# Side-chain changes in a minibinder against Paenibacillus immunity protein 10

A tyrosine on a β-strand stood out in the binding site on immunity protein 10 from Paenibacillus, offering both an aromatic face for packing and a hydroxyl for hydrogen bonding. A largely helical, 68-residue minibinder was modelled against this site. All structures and effects on binding came from prediction and are best read as plausible estimates, since nothing was measured.

Target sequence (possibly a single domain): MFTQTAQFLYSNCDEEIDVILVGFADQEFETKEYILLQRSLESDDRDKALGLDKVHLTINGEECSGYCDIKELLLRSNSLEIILDESTAEGLELPKHIKIEFNVDVEQLQAMRNHLELMFQNEPGVLNYFDS

Starting binder: RLSALIREAAGNQAFSDGVYLALKRYFRKLDLTPAQRREIDRAFAGSEDREARRRFFDFVADFLERLQ

The predicted pose of the binder on its target:
Amino acid sequence: MFTQTAQFLYSNCDEEIDVILVGFADQEFETKEYILLQRSLESDDRDKALGLDKVHLTINGEECSGYCDIKELLLRSNSLEIILDESTAEGLELPKHIKIEFNVDVEQLQAMRNHLELMFQNEPGVLNYFDS
Amino acid sequence: RLSALIREAAGNQAFSDGVYLALKRYFRKLDLTPAQRREIDRAFAGSEDREARRRFFDFVADFLERLQ
């Protein structure tokens, strides 16, 4: 299991450039470690054929990134676990199980939750909430 | 008109990488003239390092304004 702590969370949705971003950084300034999830709002048949409609996951830089099949996200008040499809993780050389530990206020958590819900709106059962 | 997200990208590495990828996807789908396509392709080719990436985001912001 790959584990990271994040003191800075960022999430946004931009319809103009067609992207949902959810990012976790060790610190806001002089970021050294980060994890980034992004997905397009709209995908056409060409995107789907190329796998570009999937979530793009980045860990600390482009050399550790790719379009992933995400099996499950487990969101808690102080953590997010990301579980990748095993064959995707092996093919991209990414961790199969990622845990991000964070401590943020209620407003930041709710904003991130809203953007994750939008990101997975067409894949019910992937984003799950737990209260412990 | 200008995306706030593009303006924020220069200040944080995670956002910069994310917005860069999103812009590659976005411009691939746009219906651009051959001249516009060459212009944007040159901008992407010149944005490999972090220093060049700040100039790249400024260029893209101006480019999008010109498409209006």
């Amino acid at each position: 299991m790959f584990t990271q702590t994040a003191q800075f969370l960022y999430s946004n949705c931009d319809e103009e450039i067609d992207v949902i971003l959810v990012g976790f950084a060790d610190q806001e300034f002089e970021t050294k470690e980060y994890i980034l999830l992004q997905r397009s709002l709209e995908s056409d048949d060409r995107d789907k054929a190329l796998g570009l409609d999937k979530v793009h996951l980045t860990i600390n830089g482009e050399e550790c990134s790719g379009y992933c099949d995400i099996k499950e996200l487990l969101l808690r008040s102080n953590s997010l676990e990301i579980i990748l499809d095993e064959s995707t993780a092996e093919g991209l050389e990414l961790p199969k199980h990622i845990k991000i530990e964070f401590n943020v206020d209620v407003e930041q958590l709710q904003a991130m939750r809203n953007h994750l819900e939008l990101m997975f709106q067409n894949e019910p059962g992937v984003l799950n909430y737990f209260d412990s | 008109r200008l995306s706030a997200l593009i303006r924020e990208a220069a200040g944080n590495q995670a956002f910069s990488d994310g917005v860069y990828l999103a812009l590659k996807r976005y411009f691939r789908k746009l219906d651009l003239t051959p001249a516009q396509r060459r212009e944007i392709d040159r901008a992407f080719a010149g944005s490999e390092d972090r220093e060049a990436r700040r100039r790249f985001f400024d260029f893209v912001a101006d480019f999008l304004e010109r498409l209006q």

Each round changed the template, meaning the best design so far. Changed residues always belong to the binder, and target residues are labelled as such.

## Round 1: L5→Y/L21→Y/L23→M

L5, in the first helix, packed against target N12, D14 and L21. In the second helix, binder L21 touched target Q38 and H56, and L23 touched target I17. The variant was predicted to be much weaker than the template. It had no reliable pose, so no new contacts could be assigned. The tyrosines may have crowded sites that had accommodated leucine.

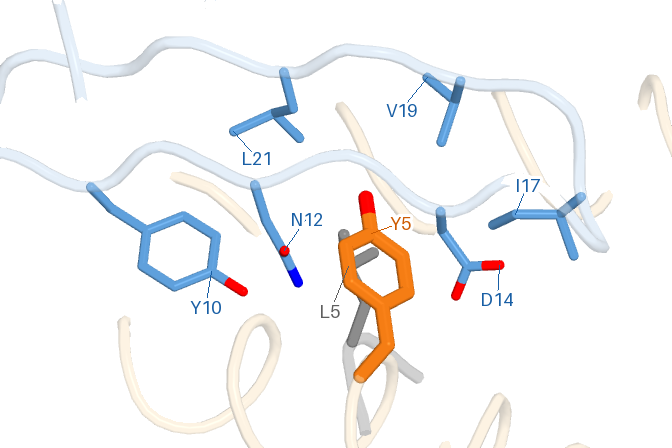
L5→Y beside target N12, D14 and L21, with the old side chain gray, the new one orange and target residues blue. Dashes in these pictures mark polar contacts in a single prediction; some don't hold up in repeat predictions, and the text doesn't count them.

## Round 2: S3→F/Q13→N/A22→W

S3, near the N-terminus, hydrogen-bonded to target D14, loop residue Q13 grazed target T31, and A22 packed on target V19. These changes made a far poorer predicted binder, whose placement was uncertain. Phenylalanine could not replace the serine's hydroxyl, and tryptophan was possibly too large for the space over target V19.

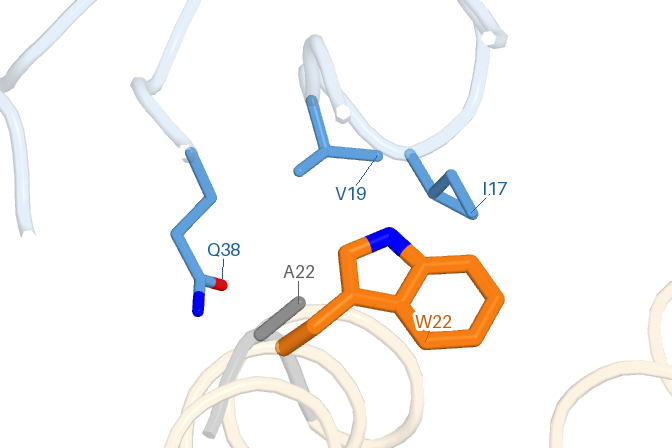
A22→W with target I17, V19 and Q38.

## Round 3: R1→N/L2→Y/Q13→R/A14→D

R1 and L2 only brushed target E16. In the loop after the first helix, Q13 lay at the edge of target T31 and A14 packed on target Y34. Versus the template, the variant was predicted to be weaker by a wide margin and did not dock convincingly. Aspartate at position 14 may have put a charge against an aromatic surface.

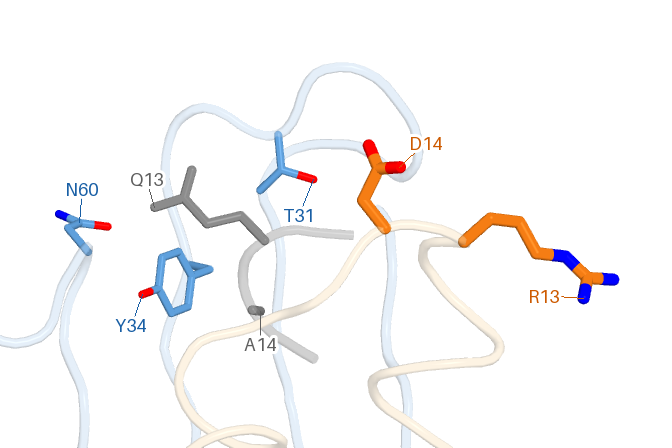
A14→D/Q13→R, laid onto the earlier design's pose, with target T31, Y34 and N60.

## Round 4: A4→E/L21→N/L23→V/K29→T

A4 made slight contact with target D14. Along the second helix, L21 rested on target Q38 and H56, L23 on target I17, and K29 formed salt bridges with target D18 and D47. Afterwards, the binder was expected to bind much more loosely, and no dependable complex emerged. Losing the positive charge and shortening both leucines probably weakened the helix's hold.

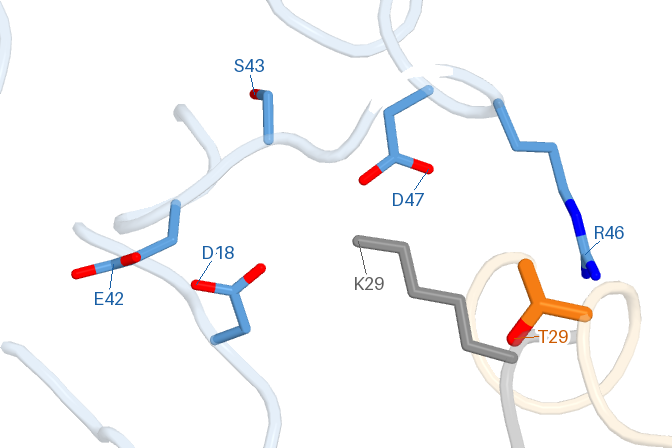
K29→T with target D18, R46 and D47.

## Round 5: R1→E/E8→D/D17→L

R1 skimmed target E16, E8 packed on and hydrogen-bonded to target Y10, and D17 hydrogen-bonded to target Y34. Predicted binding deteriorated, and the pose was unresolved. Leucine could not accept the tyrosine's hydrogen bond, while a glutamate at the N-terminus may have repelled target E16.

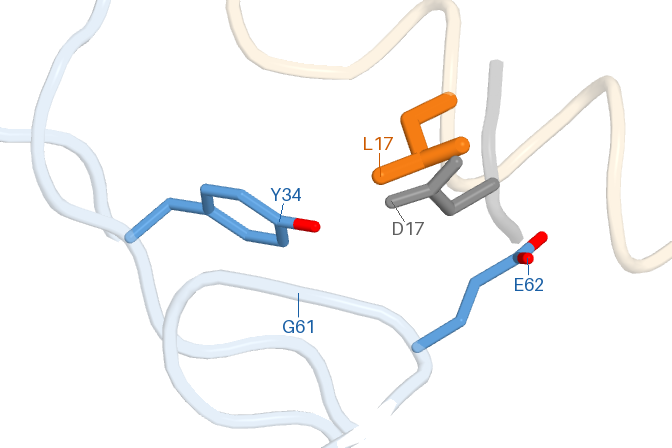
D17→L with target Y34, G61 and E62.

## Round 6: S3→T/N12→A/K29→E

S3 hydrogen-bonded to target D14, and binder N12 to target T31 and the backbone of target E28. K29 paired with target D18 and D47. The variant built with these changes was modelled as far weaker, with no trustworthy pose. Glutamate facing the aspartates was a likely liability, and alanine offered little to replace the asparagine's contacts.

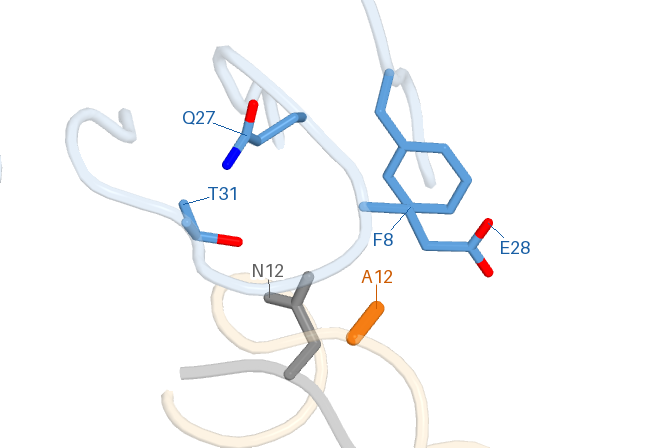
N12→A with target F8, E28 and T31.

## Round 7: L23→I/Y26→F/K29→D

L23 and Y26 both lay against target I17, with K29 reaching target D18 and D47 farther along the helix. Relative to the template, the changes gave a poorer predicted binder that could not be placed reliably. The charge reversal was the most plausible cause, although the two conservative changes were not separated from it.

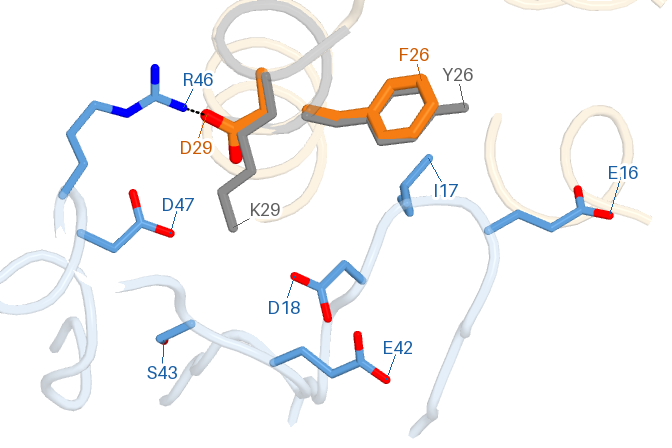
K29→D/Y26→F with target I17, D18 and D47.

## Round 8: L5→H/F15→Y/K29→L

L5 contacted target N12, D14 and L21, loop residue F15 packed on target F8 and Y10, and K29 held its salt bridges to target D18 and D47. The variant was probably the weaker binder, and the prediction left its position unsettled. It added polarity at positions 5 and 15 and removed the charge at 29, any of which could have been costly.

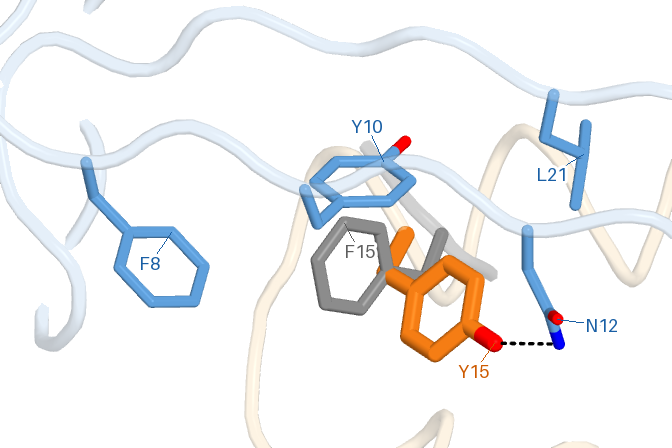
F15→Y with target F8, Y10 and L21.

## Round 9: G18→A/R25→Y/Y26→F

In the second helix, the G18 backbone hydrogen-bonded to target Q38, R25 packed on target S40, and Y26 on target I17. After these changes, the binder was predicted to bind far more loosely and lacked a credible pose. A methyl group at position 18 may have blocked close backbone approach, and replacing R25 removed a positive charge near an acidic region.

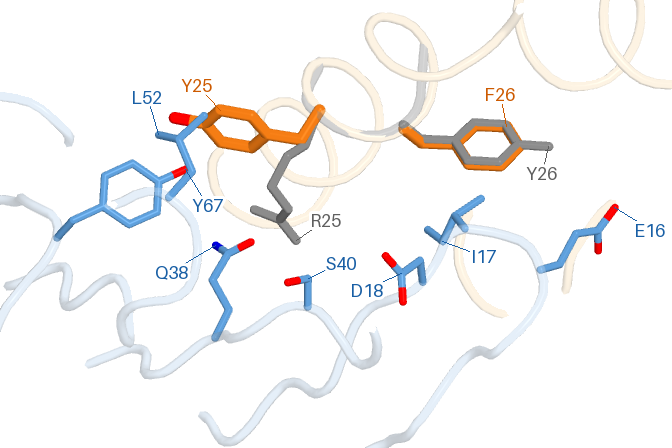
R25→Y/Y26→F, superimposed on the earlier design's pose, with target I17, D18 and S40.

## Round 10: L2→K/A22→L/Y26→F

L2 lightly touched target E16, A22 sat on target V19, and Y26 on target I17. Computed binding declined.

K2 also only grazed target E16, F26 kept the contact with target I17, and L22 spread across target I17, V19 and Q38. Elsewhere, the S3 backbone gained a hydrogen bond to target E16, but D17 lost its bond to target Y34. Binder L21 shifted from target Q38 to E62, and L5 from target N12 to Y10. The larger residue at 22 may have nudged the helix out of place.

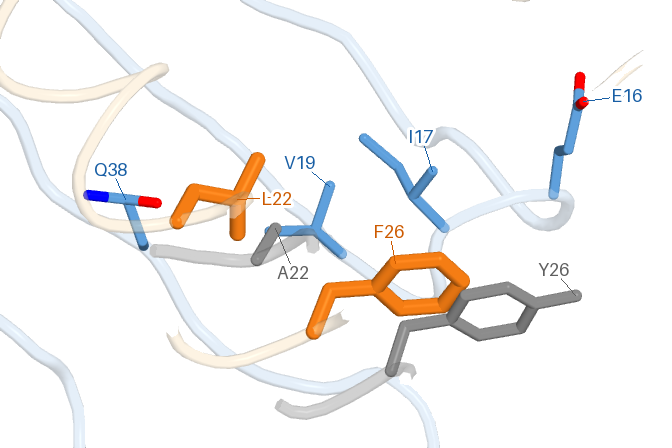
A22→L/Y26→F with target I17, V19 and Q38.

## Round 11: A14→Y/Y26→F/K29→R

A14 packed on target Y34 and Y26 on target I17, while K29 bridged target D18 and D47. The resulting variant was the weaker binder in the prediction.

R29 preserved the salt bridges, F26 stayed on target I17, and Y14 covered target F8, Y10, G23, A25 and Y34. However, L5 left target N12, E8 stopped packing on target Y10, and binder N12 lost its hydrogen bond to target T31. The new ring seemed to gain its contacts at its neighbours' expense.

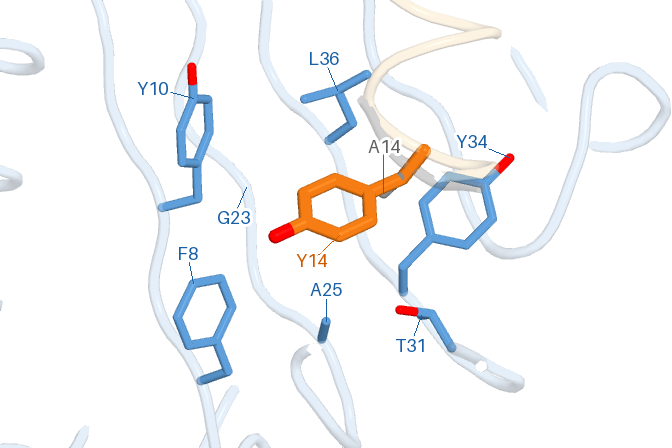
A14→Y with target F8, Y10, G23, A25 and Y34.

## Round 12: S3→F/F15→I/A22→K

S3 hydrogen-bonded to target D14, F15 lay against target F8 and Y10, and A22 against target V19. The changes produced a much poorer predicted binder with no well-defined pose. They removed a hydroxyl and an aromatic ring and placed a long, charged side chain over a valine, so several explanations were possible.

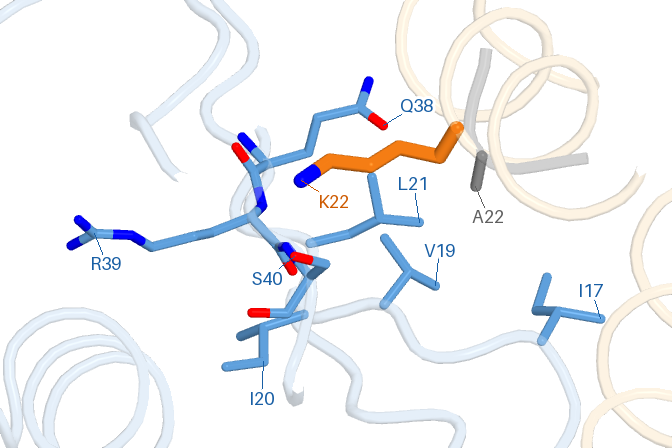
A22→K, laid onto the earlier design's pose, with target I17, V19 and Q38.

## Round 13: L5→F/A14→L/D17→M

L5 packed on target N12, D14 and L21, while A14 touched target Y34 and D17 hydrogen-bonded to it. Against the template, this variant was probably weaker.

F5 touched target D14 and I17, L14 reached target F8, G23, F24 and Y34, and M17 packed on target E62. Hydrogen bonds from binder N12 to target T31 and from G18 to target Q38 disappeared, as did E8's packing on target Y10. As in round 11, added bulk appeared to disturb nearby contacts.

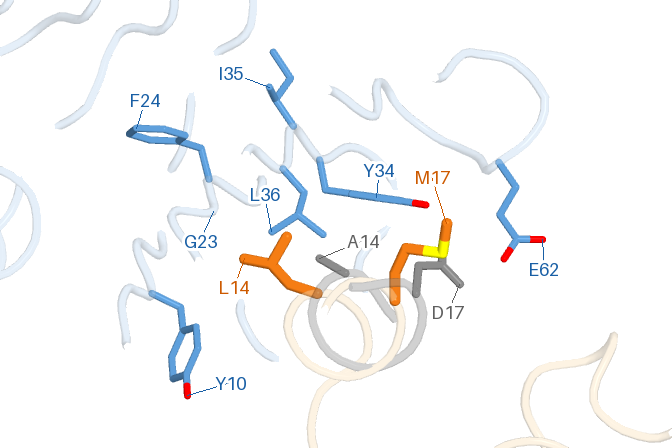
A14→L/D17→M with target G23, F24, Y34 and E62.

## Round 14: Q13→D/A14→R/R25→Y

Q13 had marginal contact with target T31, A14 rested on target Y34, and R25 on target S40. The changed binder was expected to bind far more loosely, and its docking was unreliable. Every replacement of A14 had accompanied a decline, suggesting limited room there, but R25→Y had also featured in the large drop of round 9.

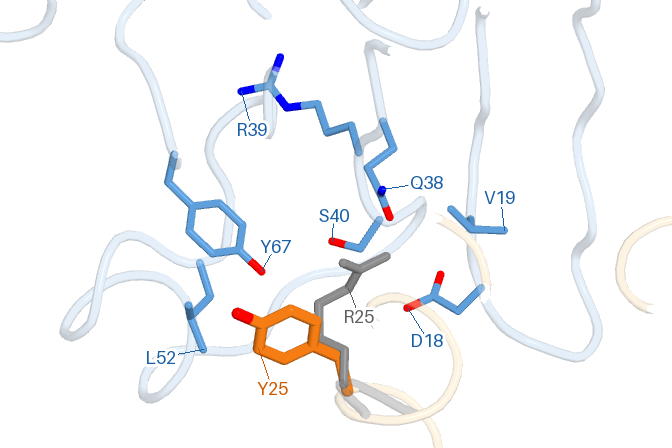
R25→Y, superimposed on the earlier design's pose, with target D18, S40 and L52.

## Round 15: L2→S/L5→V/L30→V

L2 brushed target E16, L5 packed on target N12, D14 and L21, and L30 had no persistent target contact. Predicted binding improved, and this variant became the template.

S2 hydrogen-bonded to target D14 and E16 and packed on the latter. V5 only grazed target Y10, N12 and D14, and V30 made no steady contact. E8's packing on target Y10 and G18's bond to target Q38 were lost. A hydroxyl plausibly suited the acidic edge, and valine may have fitted more easily than the rings tried at position 5, though neither change was tested alone.

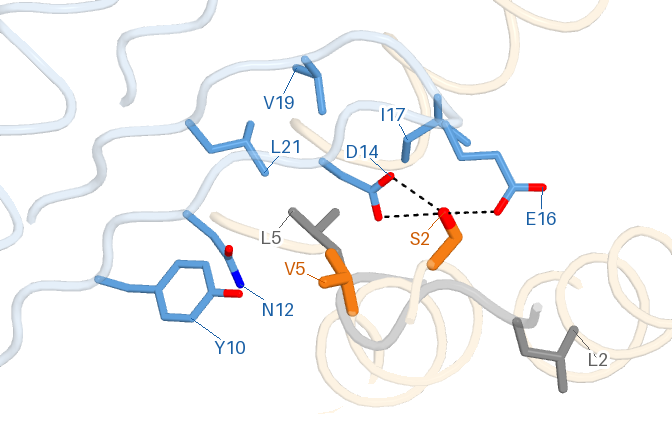
L5→V/L2→S with target Y10, N12, D14 and E16.

## Round 16: A4→Q/E8→D/N12→M/Q13→D

In the new template, A4 and E8 had no steady target contacts, binder N12 hydrogen-bonded to the backbone of target E28, and Q13 packed on target Y34. The variant was predicted to be the stronger binder, and all four changes were carried forward.

Q4 skimmed target Y10, N12 and D14, D8 hydrogen-bonded to and packed on target Y10, and M12 packed on target F8 and Y10. D13 touched target F29 and hydrogen-bonded to the backbone at target E28 and E30. S3 gained bonds to target D14 and E16, and V5 packed on target N12, while S2 released target E16 and A14 left target Y34.

Methionine probably suited the aromatic patch while aspartate secured the adjacent target loop. E8→D and Q13→D had each appeared in weaker predicted variants, so any benefit may have depended on the accompanying changes.

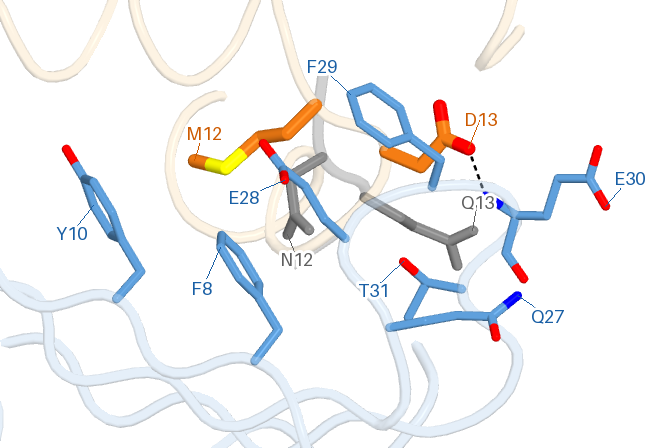
N12→M/Q13→D with target F8, Y10, E28, F29 and E30.

## Round 17: Y20→V/R50→P/L64→M

Y20 in the second helix and R50 in the fourth made no lasting target contact, whereas L64, also in the fourth, packed on target E16. Relative to the template, the changes made a better predicted binder and were kept.

V20 and P50 remained clear of the target, and M64 packed on target I17, a more natural partner for a nonpolar side chain. Hydrogen bonds from the S3 backbone to target E16 and from D17 to target Y34 were lost. The contacts did not fully explain the gain.

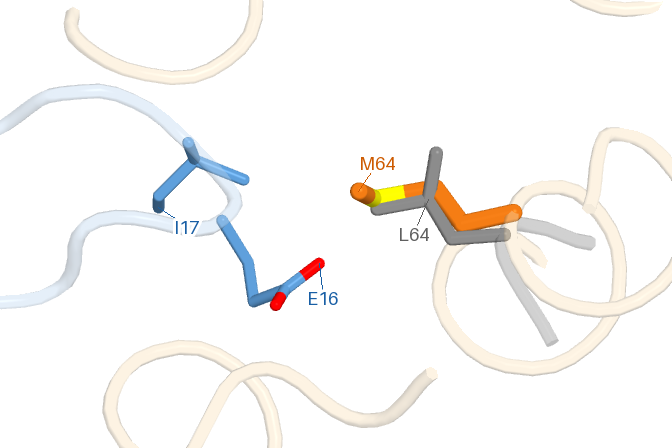
L64→M with target E16 and I17.

## What the predictions favored

The round 17 design was the best overall. It combined the changes from rounds 15 to 17, had a confidently modelled interface and was predicted to bind far better than the starting binder.

Final binder: RSSQVIRDAAGMDAFSDGVVLALKRYFRKVDLTPAQRREIDRAFAGSEDPEARRRFFDFVADFMERLQ

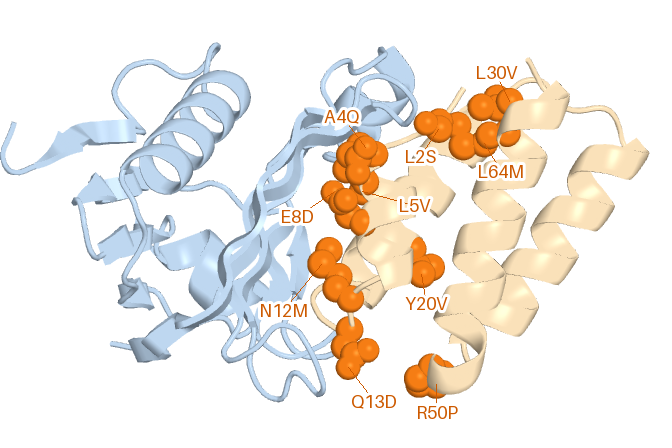
The whole final complex, with the target pale blue, the binder pale orange and side chains that differ from the start as orange spheres.

The predictions favored nonpolar cover for the target's strands. Binder F15 lay across target F8, Y10, G23, F24, A25, Y34 and L36, with M12 beside it on target F8 and Y10. Binder V5, I6, L23, Y26 and M64 gathered around target I17, while binder L21 rested on target H56.

Polar groups held the edges. Binder S3 and the backbone at positions 4 and 5 hydrogen-bonded to target D14, and D8 to target Y10 and N12. D13 and A14 fastened the target loop from E28 to T31, and the G18 backbone again reached target Q38. R25 bonded to the backbone of target D18, and R28 and K29 formed salt bridges with target D47, although R28 also lay near the like-charged target R46.

Because changes always came in groups, preferences at single positions remained inferences. The predictions favored an aromatic ring at binder position 15, methionine at 12, short hydrogen-bonding side chains at 3, 8 and 13, small residues at 14, 18 and 22, and positive charge at 25 and 29. They argued against rings at position 5, bulk or charge at 14 and 22, and neutral or acidic replacements for K29.